# Editing a nanobody against a Pseudonocardia anti-sigma factor antagonist

The target was an anti-sigma factor antagonist from Pseudonocardia.

Target sequence: MSSHPEPLHLDVGTEADGRPRVTVRGELSYITAPAVDEQLRALPGPGPGHGGADVVIDLAEVSFCDSSGLAALLSAHRRTSRRGGTVVLRSPQGPMRRILRLTGVEVLFEIEETHAADLDAAAGSQA

Starting nanobody, numbered sequentially along the chain: EVQLVESGGGVVQPGGSLRLSCVASRIIFSLRDMAWYRQTPGNQRDWLATILYDGVTFYADSVKGRFTVSRDNAKNTVYLQMNSLRPEDTALYYCRDTTFRYWGQGTLVTVSS

All structures and effects on binding described here came from computer prediction, not from laboratory measurement.

## CDR3 and the target's strands

My read on the first mutant, T99A with R101W in CDR3, was a large predicted loss in affinity. The binder's T99 had hydrogen-bonded to the backbone of target L108, while R101 had formed salt bridges with target E110 and E112. The edits removed both a hydroxyl and a positive charge, and the mutant found no reliable binding position. Either edit could have been responsible.

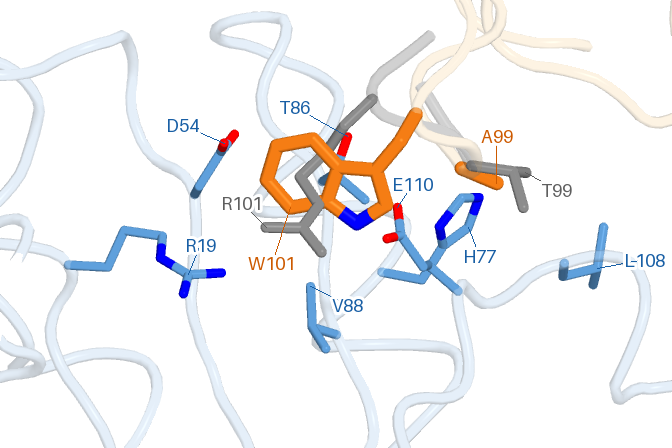
R101W and T99A overlaid on the earlier pose near target L108 and E110, with old side chains gray, new ones orange and target residues blue. Here and below, any dashes link polar atoms that lie close in one sampled model; only those that persist from model to model count as bonds in the text.

When T99D and F100L were introduced, the predicted verdict for binding was severe impairment. T99 had rested against target L108 and F109, a greasy setting that may suit a carboxylate poorly. F100 had bonded to target T86 only through its backbone. No convincing complex emerged, and the starting sequence remained the working design.

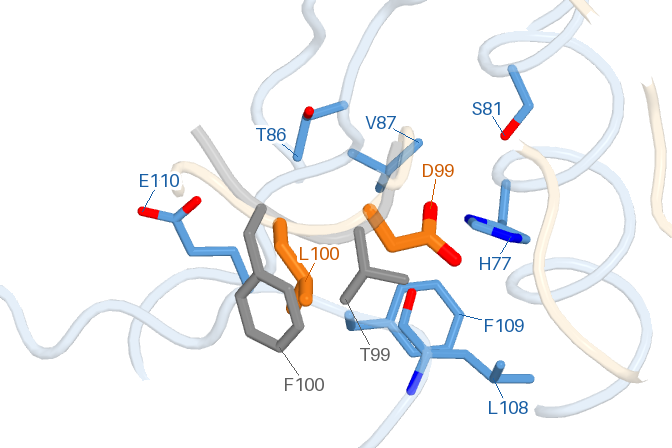
T99D and F100L overlaid on the earlier pose, near target T86, L108 and F109.

## CDR1 and CDR2 along the target's helix

In terms of predicted binding, D33T in CDR1 was a long step backward from the working design. D33 had packed against and hydrogen-bonded to S81 on a target helix. Threonine can also form hydrogen bonds, but it is shorter and uncharged, and in this sequence it left the nanobody without a dependable pose.

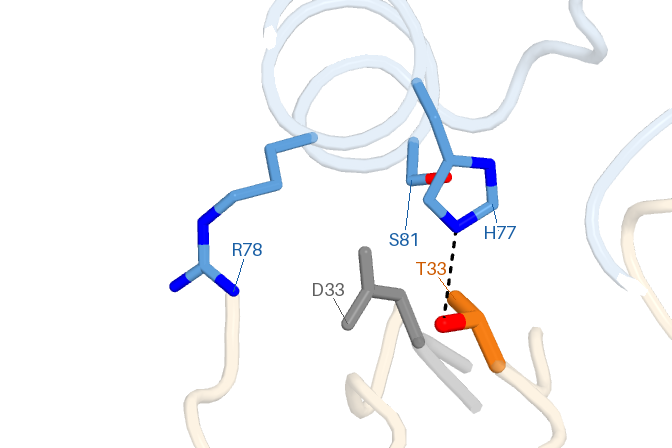
D33T beside target H77, R78 and S81.

The F58S mutant's predicted affinity for the target increased. In CDR2, F58 had lain against target R82, whereas S58 hydrogen-bonded to that residue's backbone. The binder's L52 also gained packing against target R78. Swapping a bulky ring for a small hydroxyl may have let the loop settle closer to the helix. This mutant became the working design.

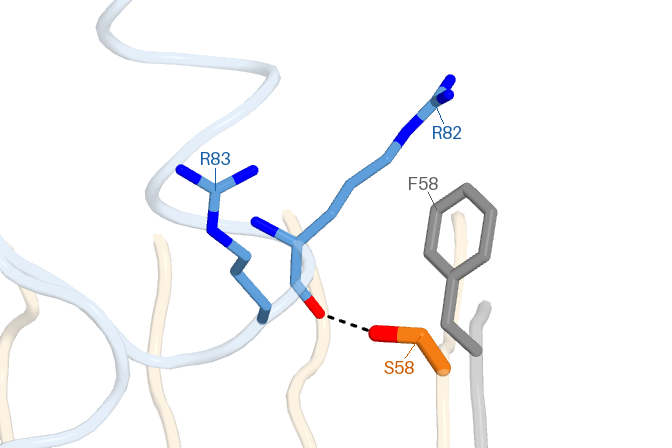
F58S beside target R82 and R83.

With R32S and A35P in CDR1, modelled binding came out much weaker than for the working design. R32 had hydrogen-bonded to the backbone of target V107, and A35 had only grazed target G84. Serine lacks arginine's reach, and proline can distort a backbone, so either might explain why the mutant could not be placed with confidence.

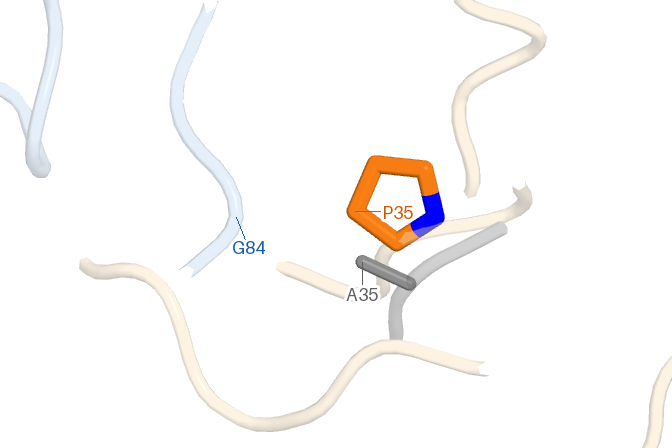
A35P next to target G84.

## CDR3 and CDR1 around the target's G84 and T86

What T98N with T99K did to predicted binding was reduce it sharply. The binder's T98 had hydrogen-bonded to target S81 and packed against S81 and G84, while T99 lay on target L108 and F109. Both replacements were longer, and lysine brought a charge toward hydrophobic residues. Crowding or a poorly accommodated charge could explain the lack of a settled pose.

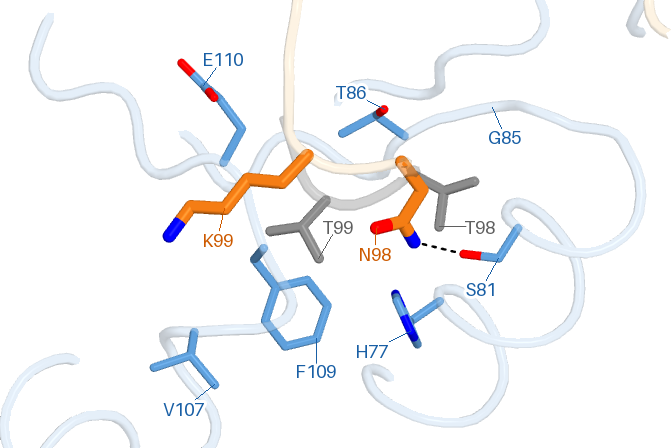
T98N and T99K among target S81, T86 and F109.

I read A35L with R96H as a probable large loss in computed affinity. A35 had scarcely reached target G84, but R96 in CDR3 had formed a salt bridge with target D54 and hydrogen bonds to target T86 and the G84 backbone. Histidine, shorter and mostly neutral, was unlikely to reproduce these. No reliable complex appeared.

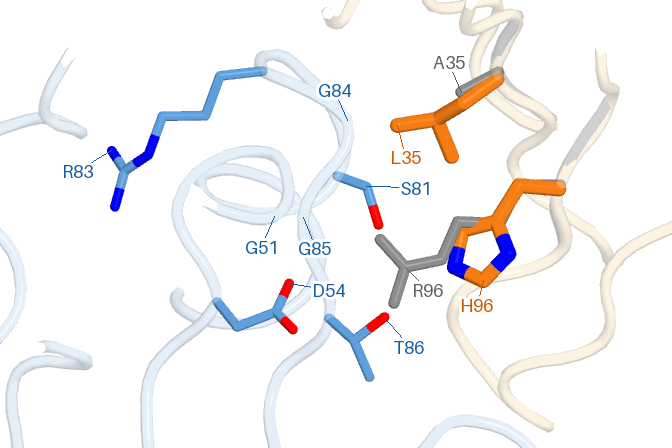
R96H and A35L overlaid on the earlier pose, near target D54, G84 and T86.

When A35L was introduced alone, the computed verdict was again heavy impairment, with no trustworthy pose. The previous loss therefore could not be pinned on R96H. Alanine's faint contact with target G84 explained little, though the larger leucine may not have fitted among the neighbors it had in this design.

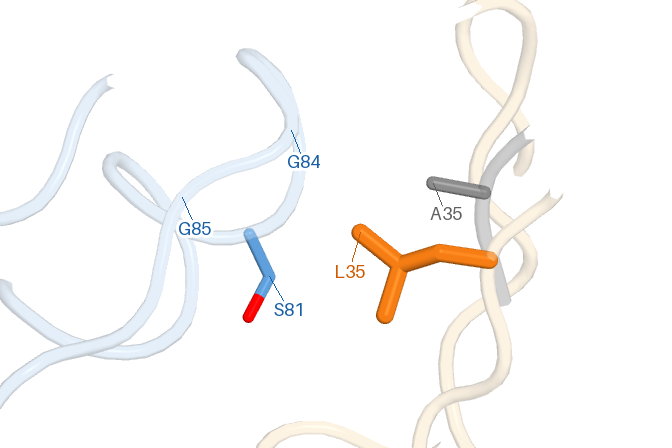
A35L near target S81, G84 and G85.

## CDR2 at the target's arginines and CDR3 at its L108

For predicted binding, G55D with V56D in CDR2 was an improvement over the working design. V56 had merely brushed target R78 and R82, but D56 formed salt bridges with both. Position 55 had no stable contact before or after. The binder's S58 gained packing on R82, while its Q44 lost packing on target G49.

Placing an acid beside the arginines was the likeliest source of the gain, although D56 was not tested alone. Both edits were carried forward.

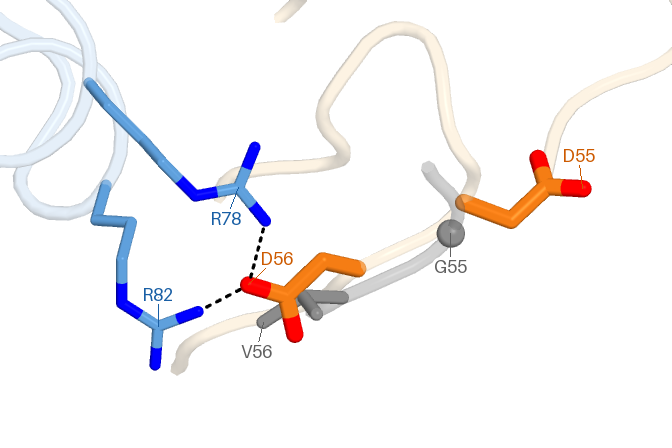
V56D and G55D near target R78 and R82.

The predicted affinity of the mutant with T57L and T99A was essentially maintained. L57 skimmed target R82 as threonine had, and A99 kept the packing on target L108. Elsewhere, the binder's T50 lost hydrogen bonds to the backbone of target R82 and G84, and R96 lost its salt bridge to target D54, without evident net cost. Alanine was thus tolerable at 99 here, but neither edit was kept.

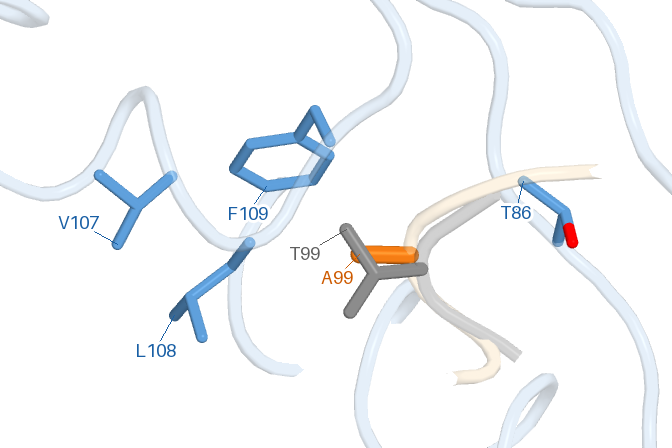
T99A near target V107, L108 and F109.

With S58E and T99I, predicted binding came out far weaker than for the working design. S58 had packed on target R82 and hydrogen-bonded to its backbone, and T99 had packed on target L108. Glutamate near arginine and isoleucine near leucine both sound complementary, yet no credible pose was found. The added bulk at either site may have outweighed that chemistry.

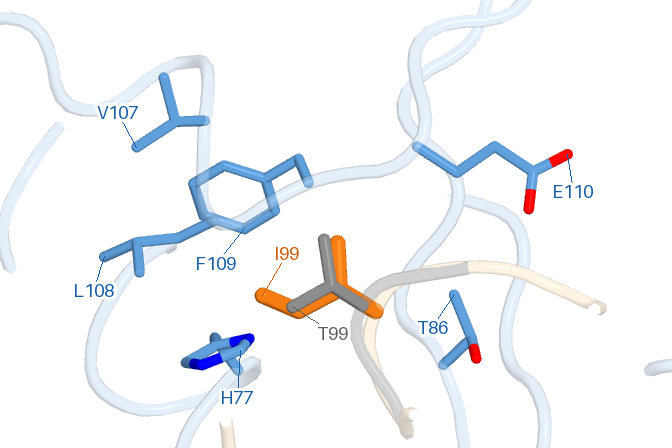
T99I overlaid on the earlier pose, near target L108 and F109.

The modelled effect of L31I with T99S was to improve binding. In CDR1, L31 had made no lasting contact, and I31 only just reached target L108. S99 retained the packing on L108 and added a hydrogen bond to its backbone, perhaps because an unbranched side chain could orient its hydroxyl more freely.

The binder's T50 lost hydrogen bonds to the backbone of target R82 and G84, and L52 lost packing on target S81. The pair nevertheless entered the working design, with the credit unresolved between them.

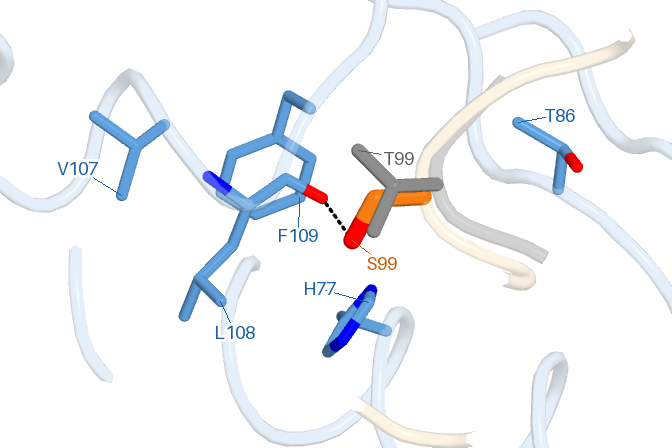
T99S near target V107, L108 and F109.

My read on the binder edits D54S and S99V was a steep drop in predicted affinity. The binder's D54, in CDR2, had formed a salt bridge with target R78, and S99 had hydrogen-bonded to the backbone of target L108. Neither replacement could make the same interaction, and the mutant had no dependable placement.

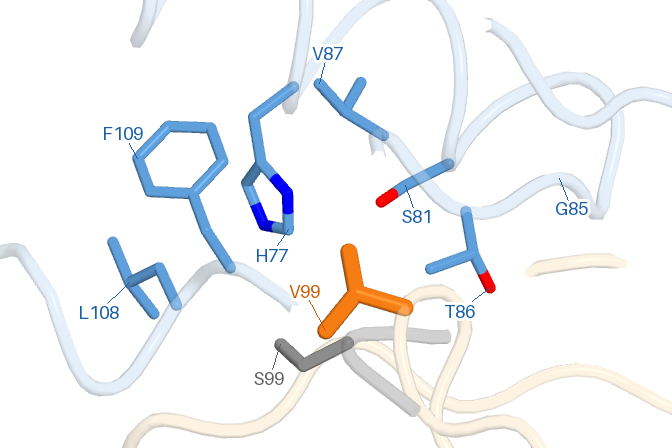
S99V overlaid on the earlier pose, near target T86, L108 and F109.

## Around the target's H77, S81 and R82

Once T50Y and T98I were introduced, the prediction was for badly impaired binding. Both threonines had packed on target S81, with T50 in CDR2 hydrogen-bonding to its backbone and T98 to the residue as well. Tyrosine added a large ring and isoleucine removed a hydroxyl. No firm pose resulted, possibly because this close approach to the helix left little room.

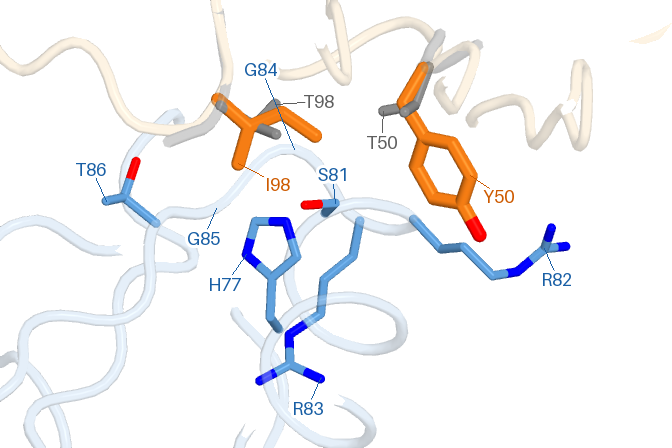
T50Y and T98I overlaid on the earlier pose, around target S81, R82 and G84.

In terms of predicted binding, the CDR1 combination of I31L, D33T and A35L was a step forward from the working design. The restored L31 lightly touched target V107 and L108. D33 had hydrogen-bonded to target H77 and S81, whereas T33 both bonded to and packed on H77. L35 packed on target G84, where alanine had no longer held a steady contact.

The binder's Y53 gained packing on H77 and L108, and T98 on H77. Meanwhile, R32 lost its hydrogen bond to the backbone of target V107, Y37 its packing on G84, and Q44 its hydrogen bond to target H50.

D33T and A35L had each fared very badly alone, with L31 present both times. They may have needed each other, or the edits accumulated since, to support a slightly shifted fit. The whole combination was carried forward.

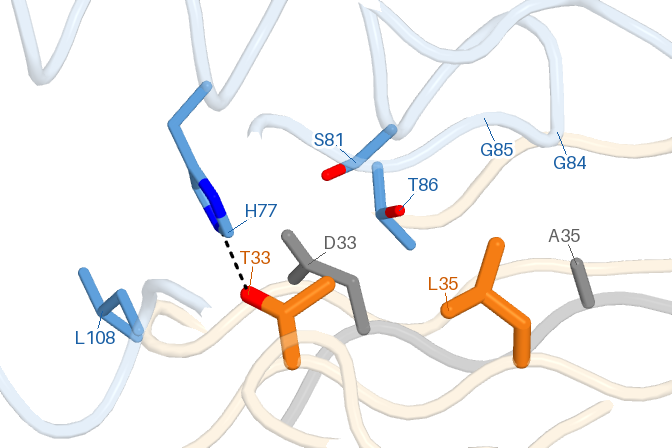
D33T and A35L near target H77, S81 and G84.

The predicted affinity of the mutant with S58R and R96I decreased greatly. S58 had nestled against target R82 and bonded to its backbone, while R96 by now only packed on target T86. Arginine at 58 would put a long, positive side chain beside another, a plausible reason for the absence of a reliable pose, though R96I may have contributed.

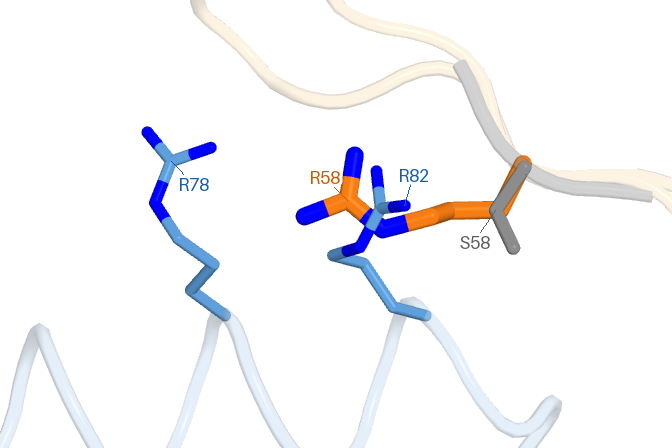
S58R overlaid on the earlier pose, near target R78 and R82.

With D54S and D56L in the binder, computed binding came out much weaker than for the working design. D54 had paired with target R78, and D56 with both R78 and R82. Removing these acids left no convincing complex, consistent with charge pairing helping to hold CDR2 on the helix.

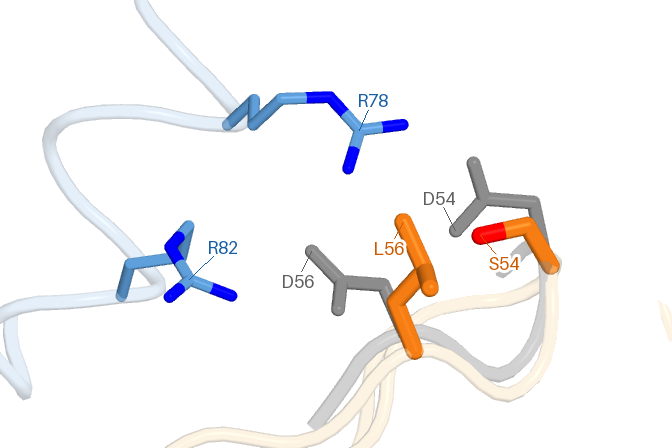
D56L and D54S overlaid on the earlier pose, near target R78 and R82.

## The whole interface

The best design overall carried D33T, A35L, G55D, V56D, F58S and T99S, with position 31 back at leucine. It was predicted to bind far better than the starting nanobody, and its interface was modelled with confidence.

Final sequence: EVQLVESGGGVVQPGGSLRLSCVASRIIFSLRTMLWYRQTPGNQRDWLATILYDDDTSYADSVKGRFTVSRDNAKNTVYLQMNSLRPEDTALYYCRDTSFRYWGQGTLVTVSS

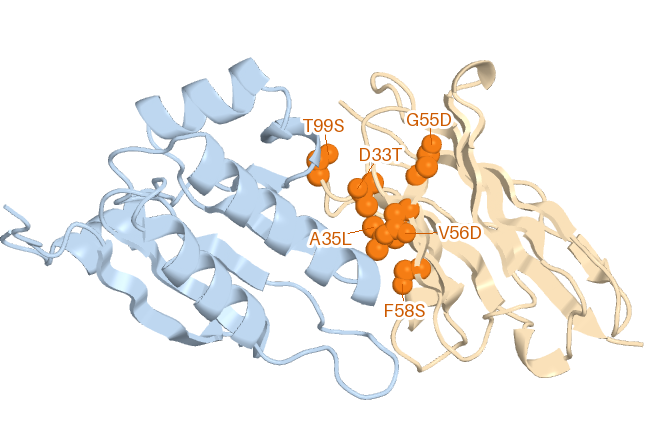
The final complex, with the target pale blue, the binder pale orange and side chains that differ from the start as orange spheres.

Opposite the target's R78 and R82, the predictions favored acids at binder positions 54 and 56, with L52 packing on those arginines. At 58 they favored a small hydroxyl able to reach the R82 backbone. Serine outperformed phenylalanine there, and mutants containing glutamate or arginine did poorly.

Around the target's H77, S81 and G84, the favored binder had compact polar threonines at 33, 50 and 98, an aromatic Y53 against H77, and L35 against G84. Framework residues Y37 and W47 also met G84. T33 and L35 were favored only together, in the later background, so neither should be assumed to help alone.

Near the target's L108 and F109, the predictions favored a small residue at binder position 99. Serine was retained, and threonine and alanine could be accommodated. Mutants with aspartate, lysine, isoleucine or valine all fared badly, though each carried another edit. The binder's R96 on target T86 and R101 paired with target E110 also appeared worth preserving, on similarly indirect evidence.

Overall, the predictions argued against stripping the acids from CDR2, placing positive charge beside the target's arginines, or adding bulk at binder positions 50, 58, 98 and 99.